A binder for this site on a GLPGLI family protein has to meet several chemical demands at once. The target presents greasy, methionine-rich helices, strand edges with backbone groups available for hydrogen bonding, and charged side chains that are costly to bury without a partner. All structures and binding outcomes here are computer predictions, and none has been measured.

Target sequence: MRTQLTITLFFSLMVSVMLAQDFTGIATYKTQRKMELQLDSTMNDAMQEQIQAMLKKQFQQEYTLEFDKNQGVYKRVQKLDDKSTMSSGGMQIVIAGSGSNNVRYSNVEENRLAYKNEIFGKVFLIKDELEEQQWVMTKETKNIGEYLCFKATYEDTREVRSFSTGDEDEEGEETVTEEAFTVTAWYTPQIPVKLGPDDYHGLPGLILEVNDGTTTMLCSKVVLNPKDGVDLTEPKTGKVVTQEEFREIMDAKMEEMNEQYQSDGRRNGQRGFQIRIGG

Starting minibinder, 94 residues: GDDDEDKEELQKRFEESLLFVIDLIGMLVAVEEKRGNKPGIHLSDSEDGAEGFVDYALRRYFVVNPAPEEEQEKAKEEYVAAAKEFLALLKKLN

A model of the two together, with the target as the first chain:
């Protein structure tokens, strides 16, 4: 009787563990940036359309999220990119994010982030809590592929940086303004994980679409329980910093650059260009 | 004819030079991504700012991605040449 109870309890425990086995998955996201480029007031509509089409093509990127119930690793898909057909000797086209060795690990159960970021010729390891996102749930639905999705939103602010050349005898100025924006996400409870692309998380289902007004991230493929498994390796190398410490380091480096630009005594005789970088 | 070949060649050069301008924009985006921002791109009207734009983009790029001064100077020369060709071809084809 004690032996049968012991064997029964052991099999019940093993069955419970097997039934509680978390599934894994790989979600592929395609990203698109909204681009507005208007360089000359005399540019005709056909040329504007050509330029916009080339911008959109060049700023499409692809990422994977490899995940289980509680954690995900988000990174750029590295593809063989052909060099531009430009004939200038030795010059290389730097595609946006082409040196992306960055790896974002998120654990929504432990509420923690480990983000490997290579910058200044150094590797930083950003370790922090996951940033809370104040989702407002709605009842709006749509299908993305085979998945029924629900809409959630939150509002936030971001810095927009503009640089303009000054007049004669004036230095160029960088200005920073704040812009309010809305994040719209579509998530599916059919994949019951609180994960998503980039840093988006905390909804009761996998996020399949995000739009923040300038960038769209759309899941194009989901493979559940892939035969080769998933790689959930948390990055461990680099100088450990918090998100706030990293921001301080970045701000100091950019300030140093701005001081060197001004101290060079450079006069910019070119006027009338402005660059606004949101985000 | 000669005119047909010139137009086809000019369009090819326009597209090639445009890729260099797009690459400069990509450098600005990459810098903001490495700073931890979610960048969008909105370039307002710019008239004749090729050297200023190239200088702005490359300075920020090379802060984040250090390189020997010789390589930085070579890049500046090449991107300035491409940006000026783009603007000239934009006028000519418009």
């Amino acid at each position: 009787m004690r032996t049968q109870l012991t064997i029964t309890l052991f099999f019940s425990l093993m069955v419970s563990v097997m039934l509680a086995q978390d599934f894994t998955g790989i979600a592929t996201y395609k990203t698109q940036r909204k681009m507005e480029l208007q360089l000359d007031s005399t540019m005709n509509d056909a040329m504007q359309e050509q330029i916009q089409a080339m911008l959109k093509k060049q700023f499409q990127q692809e990422y994977t999220l490899e995940f289980d119930k509680n954690q995900g690793v988000y990174k750029r898909v590295q593809k063989l990119d052909d060099k531009s057909t430009m004939s200038s000797g030795g010059m290389q086209i730097v595609i946006a994010g082409s040196g992306s060795n960055n790896v974002r690990y998120s654990n929504v159960e432990e509420n923690r982030l480990a983000y490997k970021n290579e910058i200044f010729g150094k590797v930083f390891l950003i370790k922090d809590e996951l940033e809370e996102q104040q989702w407002v749930m709605t009842k709006e639905t749509k299908n993305i592929g085979e998945y029924l999705c629900f809409k959630a939103t939150y509002e936030d602010t971001r810095e927009v940086r503009s640089f303009s050349t000054g007049d004669e005898d004036e230095e160029g100025e960088e200005t920073v303004t704040e812009e309010a924006f809305t994040v719209t996400a579509w998530y599916t409870p059919q994949i019951p994980v609180k994960l998503g692309p980039d840093d988006y998380h905390g909804l009761p289902g996998l996020i399949l679409e995000v739009n923040d007004g300038t960038t769209t991230m759309l899941c194009s493929k989901v493979v559940l329980n892939p035969k080769d498994g998933v790689d959930l390796t948390e990055p461990k190398t680099g100088k450990v910093v918090t998100q706030e410490e990293f921001r301080e380091i970045m701000d100091a480096k950019m300030e140093e650059m701005n001081e060197q630009y001004q101290s060079d005594g450079r006069r910019n005789g070119q006027r009338g260009f402005q660059i606004r970088i949101g985000g | 004819g000669d005119d047909d070949e010139d137009k086809e060649e000019l369009q090819k050069r326009f597209e090639e030079s445009l890729l260099f301008v797009i690459d400069l924009i990509g450098m600005l985006v990459a810098v903001e991504e490495k700073r931890g921002n979610k960048p969008g791109i909105h370039l307002s009207d710019s008239e004749d700012g090729a050297e200023g734009f190239v200088d702005y983009a490359l300075r920020r790029y090379f802060v984040v991605n250090p390189a020997p001064e010789e390589e930085q100077e070579k890049a500046k020369e090449e991107y300035v040449a491409a940006a000026k060709e783009f603007l000239a071809l934009l006028k000519k084809l418009n």

Each variant is made from the current lead and compared with it. Mutations are always in the binder, and they carry forward only when their variant becomes the lead.

What does R59Y, in helix 2, do to the starting design?

Prediction: Computed affinity stays about the same. Arginine rests against target M257 and Y261 and forms a salt bridge with D264. Tyrosine keeps the packing and trades the bridge for contact with target R266, perhaps an even exchange.

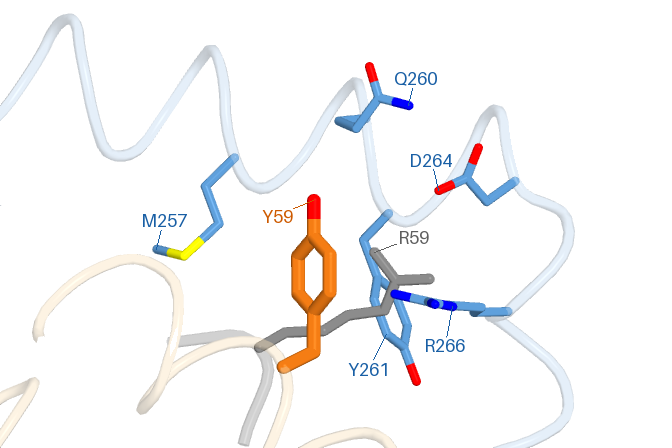
R59Y near target M257, Y261, D264 and R266, with the old side chain gray, the new one orange and target residues blue. Here and below, any dashes link polar atoms that lie close in one sampled model; the description keeps to bonds found in a majority of the models.

How do the loop mutation S46N and the helix 2 mutation V63F fare together?

Prediction: S46N/V63F is computed to be neutral. Position 46 only grazes the target with either residue. Phenylalanine reaches beyond valine's partner, target M257, to F120, K253 and E256, but the wider contact brings the pair no evident benefit.

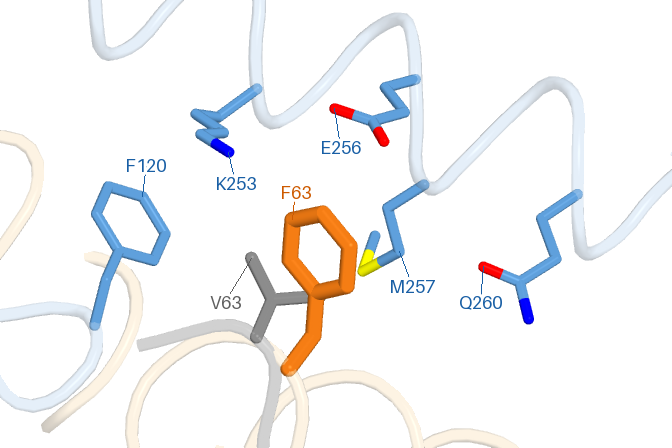
V63F beside target F120, K253, E256 and M257.

What follows from E15D/S17T/F53W, spread over helices 1 and 2?

Prediction: Modelled binding hardly moves. The shorter acid at 15 still hydrogen bonds to target Q50, and position 17 stays out of steady contact. Tryptophan at 53 keeps target F273 while exchanging I275 for L39, one hydrophobic partner for another.

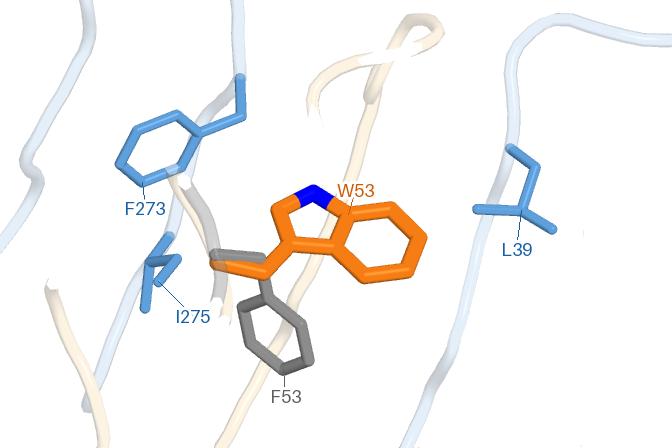
F53W with target L39, F273 and I275.

What happens with E78V, in helix 3?

Prediction: The mutation is computed to be favorable, and this variant becomes the current lead. Glutamate hydrogen bonds to the backbone of target M91, whereas valine has no lasting target contact, so the contacts do not explain the gain. Removing a charge beside a largely nonpolar target loop may help.

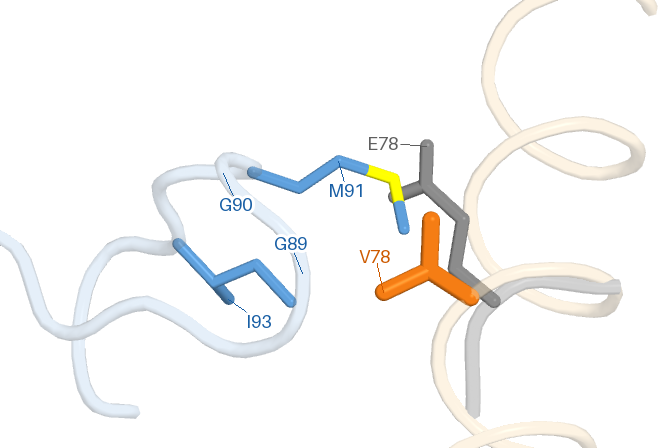
E78V near target G89, G90, M91 and I93.

What if two leucines, in helices 1 and 3, are shortened by L19A/L93V?

Prediction: Predicted affinity falls. Binder L19 lies against target M54 and M86, while alanine only brushes M54. Valine at 93 gains packing with target M47. Lost hydrophobic cover at 19 is the likelier cause, although neither mutation is tested alone.

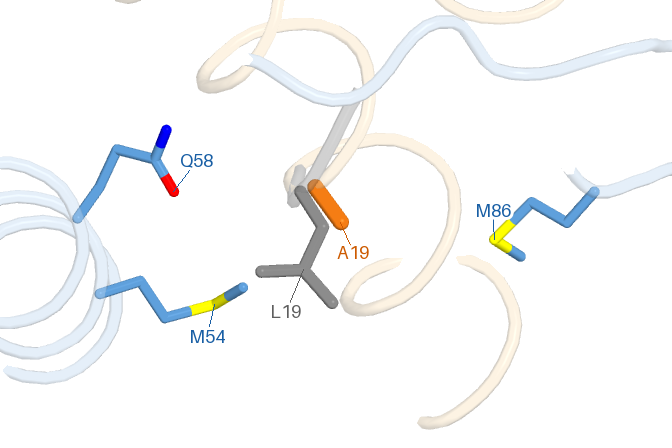
L19A facing target M54, Q58 and M86.

How does E32N/K34D/L43I, in helix 1 and the strand, compare?

Prediction: Expected binding is essentially unchanged. Position 32 gives up target I277, and position 34 loses both I119 and a hydrogen bond to the E118 backbone, suggesting that these contacts are dispensable. Isoleucine at 43 preserves leucine's packing with target L37 and backbone pairing with Q38.

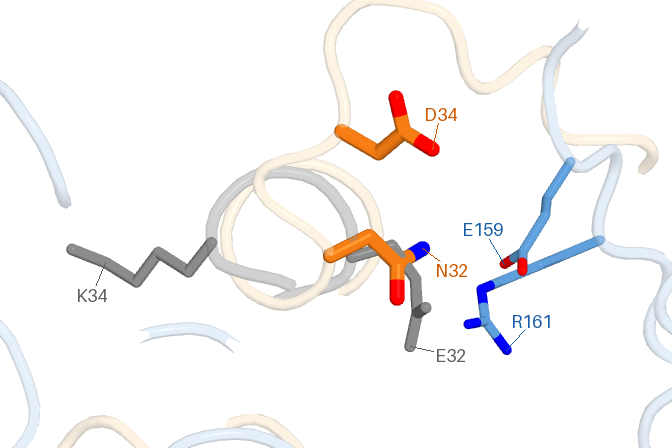
K34D and E32N with target E159 and R161, the old binder overlaid on the new pose.

And if K34D has a different partner in helix 1, as F20A/K34D?

Prediction: This pair is computed to be about level with the current lead. Alanine abandons target M86 and I93, and aspartate sits by target R33 instead of E118 and I119. The pose shifts, bringing binder M27 against target I95 and binder L28 against target I275, which may offset the losses.

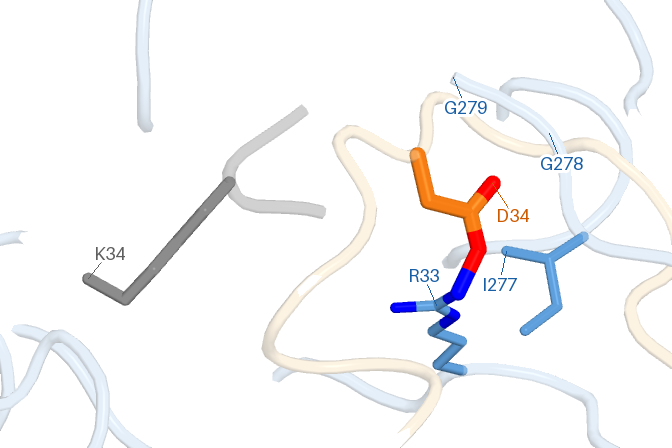
K34D with target R33, I277, G278 and G279, the old binder overlaid on the new pose.

What does L90V do in helix 3?

Prediction: Predicted affinity holds steady. Valine retains target L39 and M47 but no longer reaches M43. A smaller hydrophobic side chain seems sufficient here, but the lead keeps its leucine.

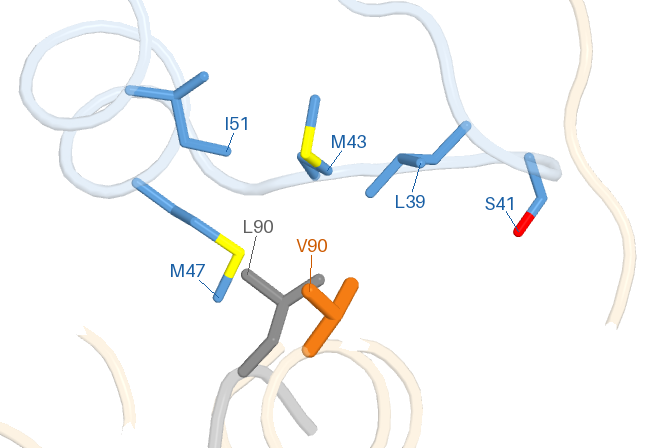
L90V among target L39, M43, M47 and I51.

What comes of placing leucines in the strand and helix 2 with H42L/R60L?

Prediction: The pair is computed to be unfavorable. Position 42 extends its contacts from target Q38 to E36 and R276, including a backbone hydrogen bond to R276. Position 60 keeps target M257 and adds M254, but loses its hydrogen bond to N258. Leucine may suit one of these partly polar surroundings poorly, though the effects cannot be separated.

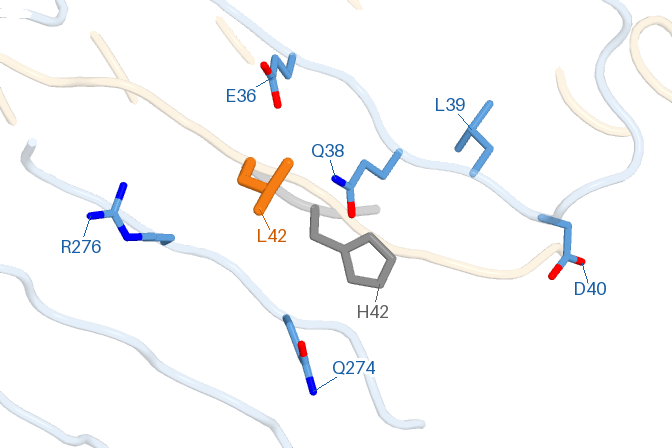
H42L alongside target E36, Q38 and R276.

How does G40D/Y56F, in the loop before the strand and in helix 2, fare?

Prediction: There is little change in computed binding. Where glycine skims the target, aspartate forms a salt bridge with target R158 but also approaches the like charge of E179, so attraction and repulsion may cancel. Phenylalanine at 56 keeps tyrosine's contacts with target F163, F273 and I275.

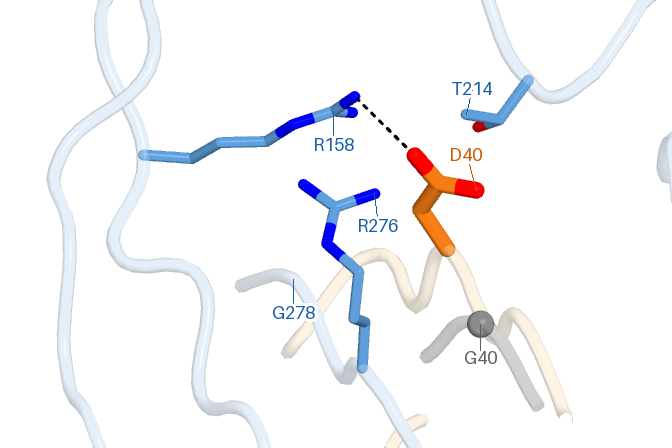
G40D near target R158, T214, R276 and G278.

What about an uncharged side chain at the same loop position, G40Q?

Prediction: It is computed to be neutral as well. Glutamine hydrogen bonds to target R158, touches T214 and pairs with the G278 backbone. These bonds may only repay the cost of taking a flexible polar group out of water.

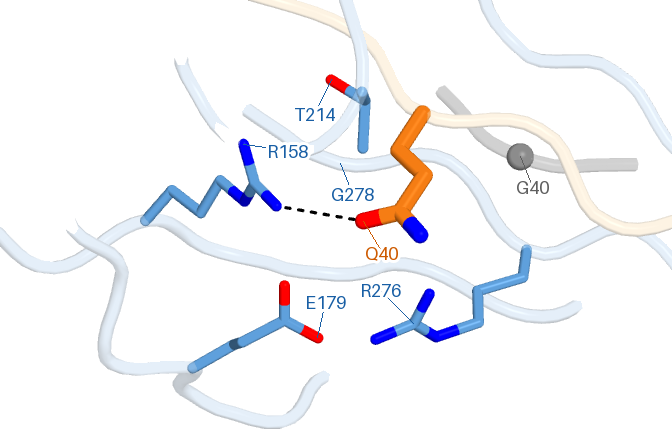
G40Q with target R158, E179, T214 and G278, the old binder overlaid on the new pose.

What happens when E15G/R35Q removes two charges from helix 1?

Prediction: Predicted affinity falls. Glycine loses the hydrogen bond to target Q50, and binder Q11 loses its own. Glutamine at 35 stays against target M250 and M254 but lacks arginine's salt bridge with D251. Either loss could matter, as could glycine's tendency to loosen a helix.

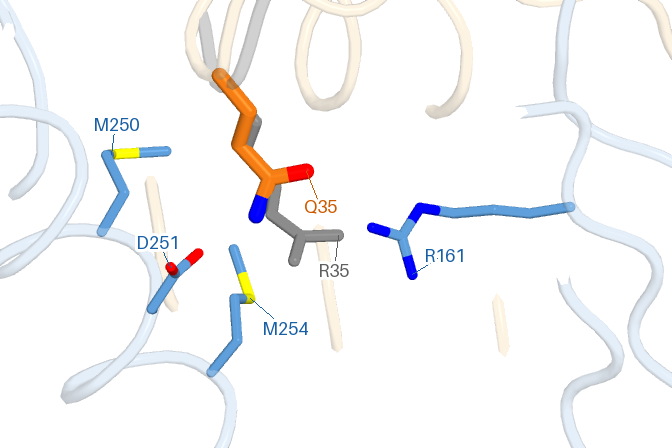
R35Q beside target R161, M250, D251 and M254.

How does E15M/F20V/D45T, in helix 1 and the strand, compare?

Prediction: Together these are computed to be unfavorable. Valine at 20 retains target M86 and I93, and threonine at 45 gains backbone pairing with target Q38 and contact with F273. Methionine at 15 touches target Q50 and M54, but the hydrogen bonds to Q50 from binder positions 11 and 15 disappear again. That shared loss is a plausible cause, though it is not isolated.

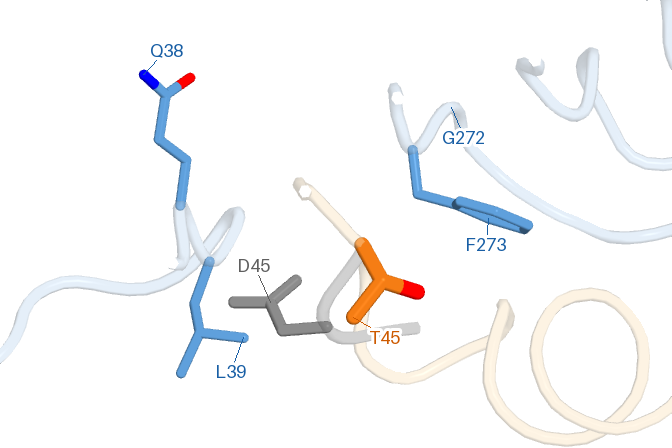
D45T with target Q38, L39, G272 and F273, the old binder overlaid on the new pose.

What do the charge-preserving mutations E33D/K34R do in helix 1?

Prediction: Modelled affinity is much as before. Aspartate keeps the salt bridge with target R33, suggesting that charge counts for more than length there. Arginine stays against target I119 without lysine's hydrogen bond to the E118 backbone.

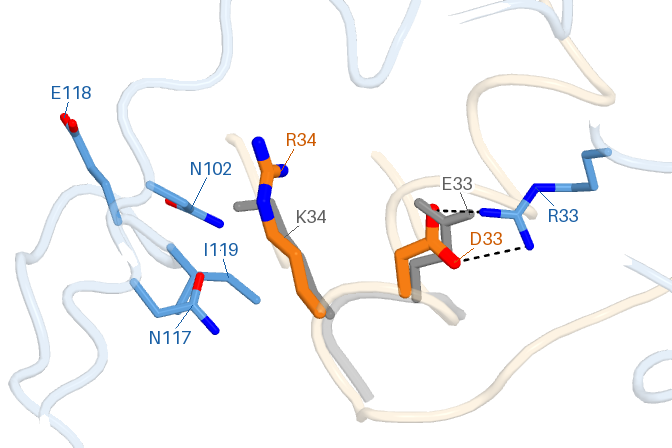
K34R and E33D near target R33, N117, E118 and I119.

What if the strand mutation D45L joins L90V?

Prediction: Predicted affinity rises, and D45L/L90V joins E78V in the current lead. Aspartate at 45 has no steady target contact, while leucine pairs its backbone with target Q38. Valine at 90 again keeps target L39 and M47. Since L90V alone is neutral, D45L probably drives the gain, by itself or in combination. Leucine may favor strand geometry more than aspartate does, but the unfavorable variant containing D45T makes the same backbone bond, so that bond guarantees nothing.

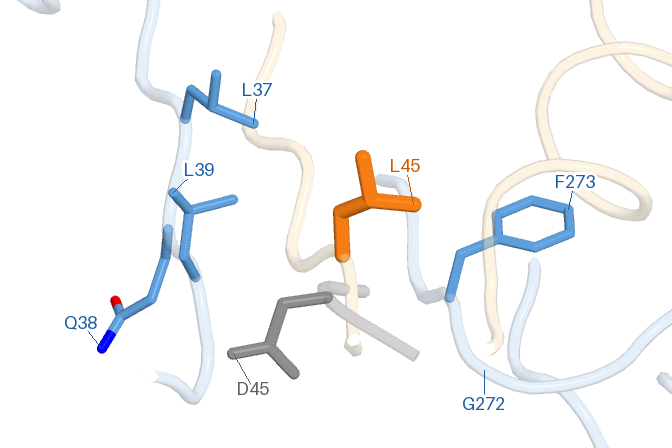
D45L with target L37, Q38, L39 and F273, the old binder overlaid on the new pose.

What follows from I25M/A30F/H42K, in helix 1 and the strand?

Prediction: The set is computed to be favorable, and all three mutations enter the current lead. Position 25 moves from target F59 to M35 and L55, a hydrophobic patch that flexible methionine may fit well. Position 30 exchanges target A96 for S98. Lysine at 42 keeps backbone pairing with target R276 and stays against the acidic E36, though without histidine's hydrogen bond. No single mutation can be given the credit.

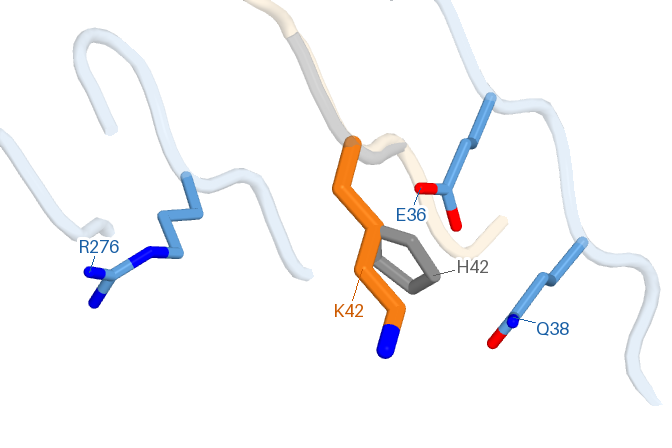
H42K alongside target E36, Q38 and R276.

What does L87Y do in helix 3?

Prediction: Computed affinity is about the same, so leucine stays. Leucine scarcely reaches target L39, whereas tyrosine rests on it and hydrogen bonds to D40 and the S41 backbone. Salt bridges from binder D48 and R59 to target R271 and D264, respectively, are lost, possibly cancelling the benefit.

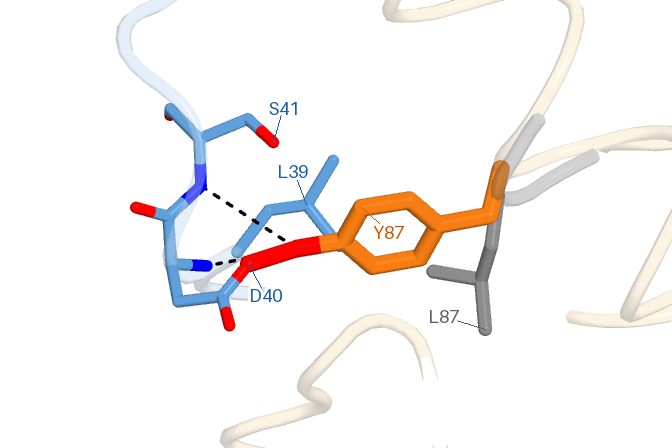
L87Y beside target L39, D40 and S41.

The best design overall carries I25M/A30F/H42K/D45L/E78V/L90V, and its predicted binding is far better than that of the start, with a confidently modelled interface.

Final sequence: GDDDEDKEELQKRFEESLLFVIDLMGMLVFVEEKRGNKPGIKLSLSEDGAEGFVDYALRRYFVVNPAPEEEQEKAKEVYVAAAKEFLALVKKLN

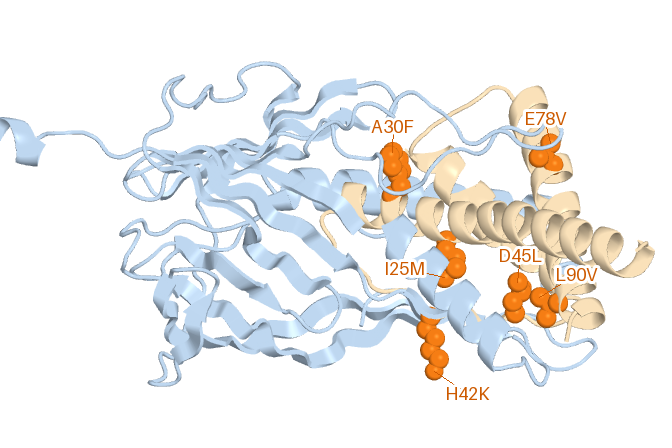
The final complex, with the target pale blue, the binder pale orange and side chains that differ from the start as orange spheres.

The predictions favor a hydrophobic face on helix 1, with binder F14, L18, L19, I22 and M25 covering the target helix from M47 to F59. They also favor a binder strand, positions 41 to 45, whose backbone pairs with target K34 to D40 on one side and Q274 to R276 on the other, with hydrophobic side chains at 41, 43 and 45. Aromatic rings at binder 53 and 56 meet target F273, valine suffices at 90, and valine is preferred to glutamate at 78. Binder M25, F30 and K42 are supported only as a set.

Around this core, the favored designs keep hydrogen-bonding side chains at 11 and 15 for target Q50, an acid at 33 for target R33, and arginine at 35 for target D251. The predictions caution against trimming 19 to alanine, stripping the polar group from 15 or the charge from 35, and placing leucine at both 42 and 60, although each warning comes from combined mutations. Extra contacts alone, as at 40, 63 and 87, are not enough to raise predicted affinity.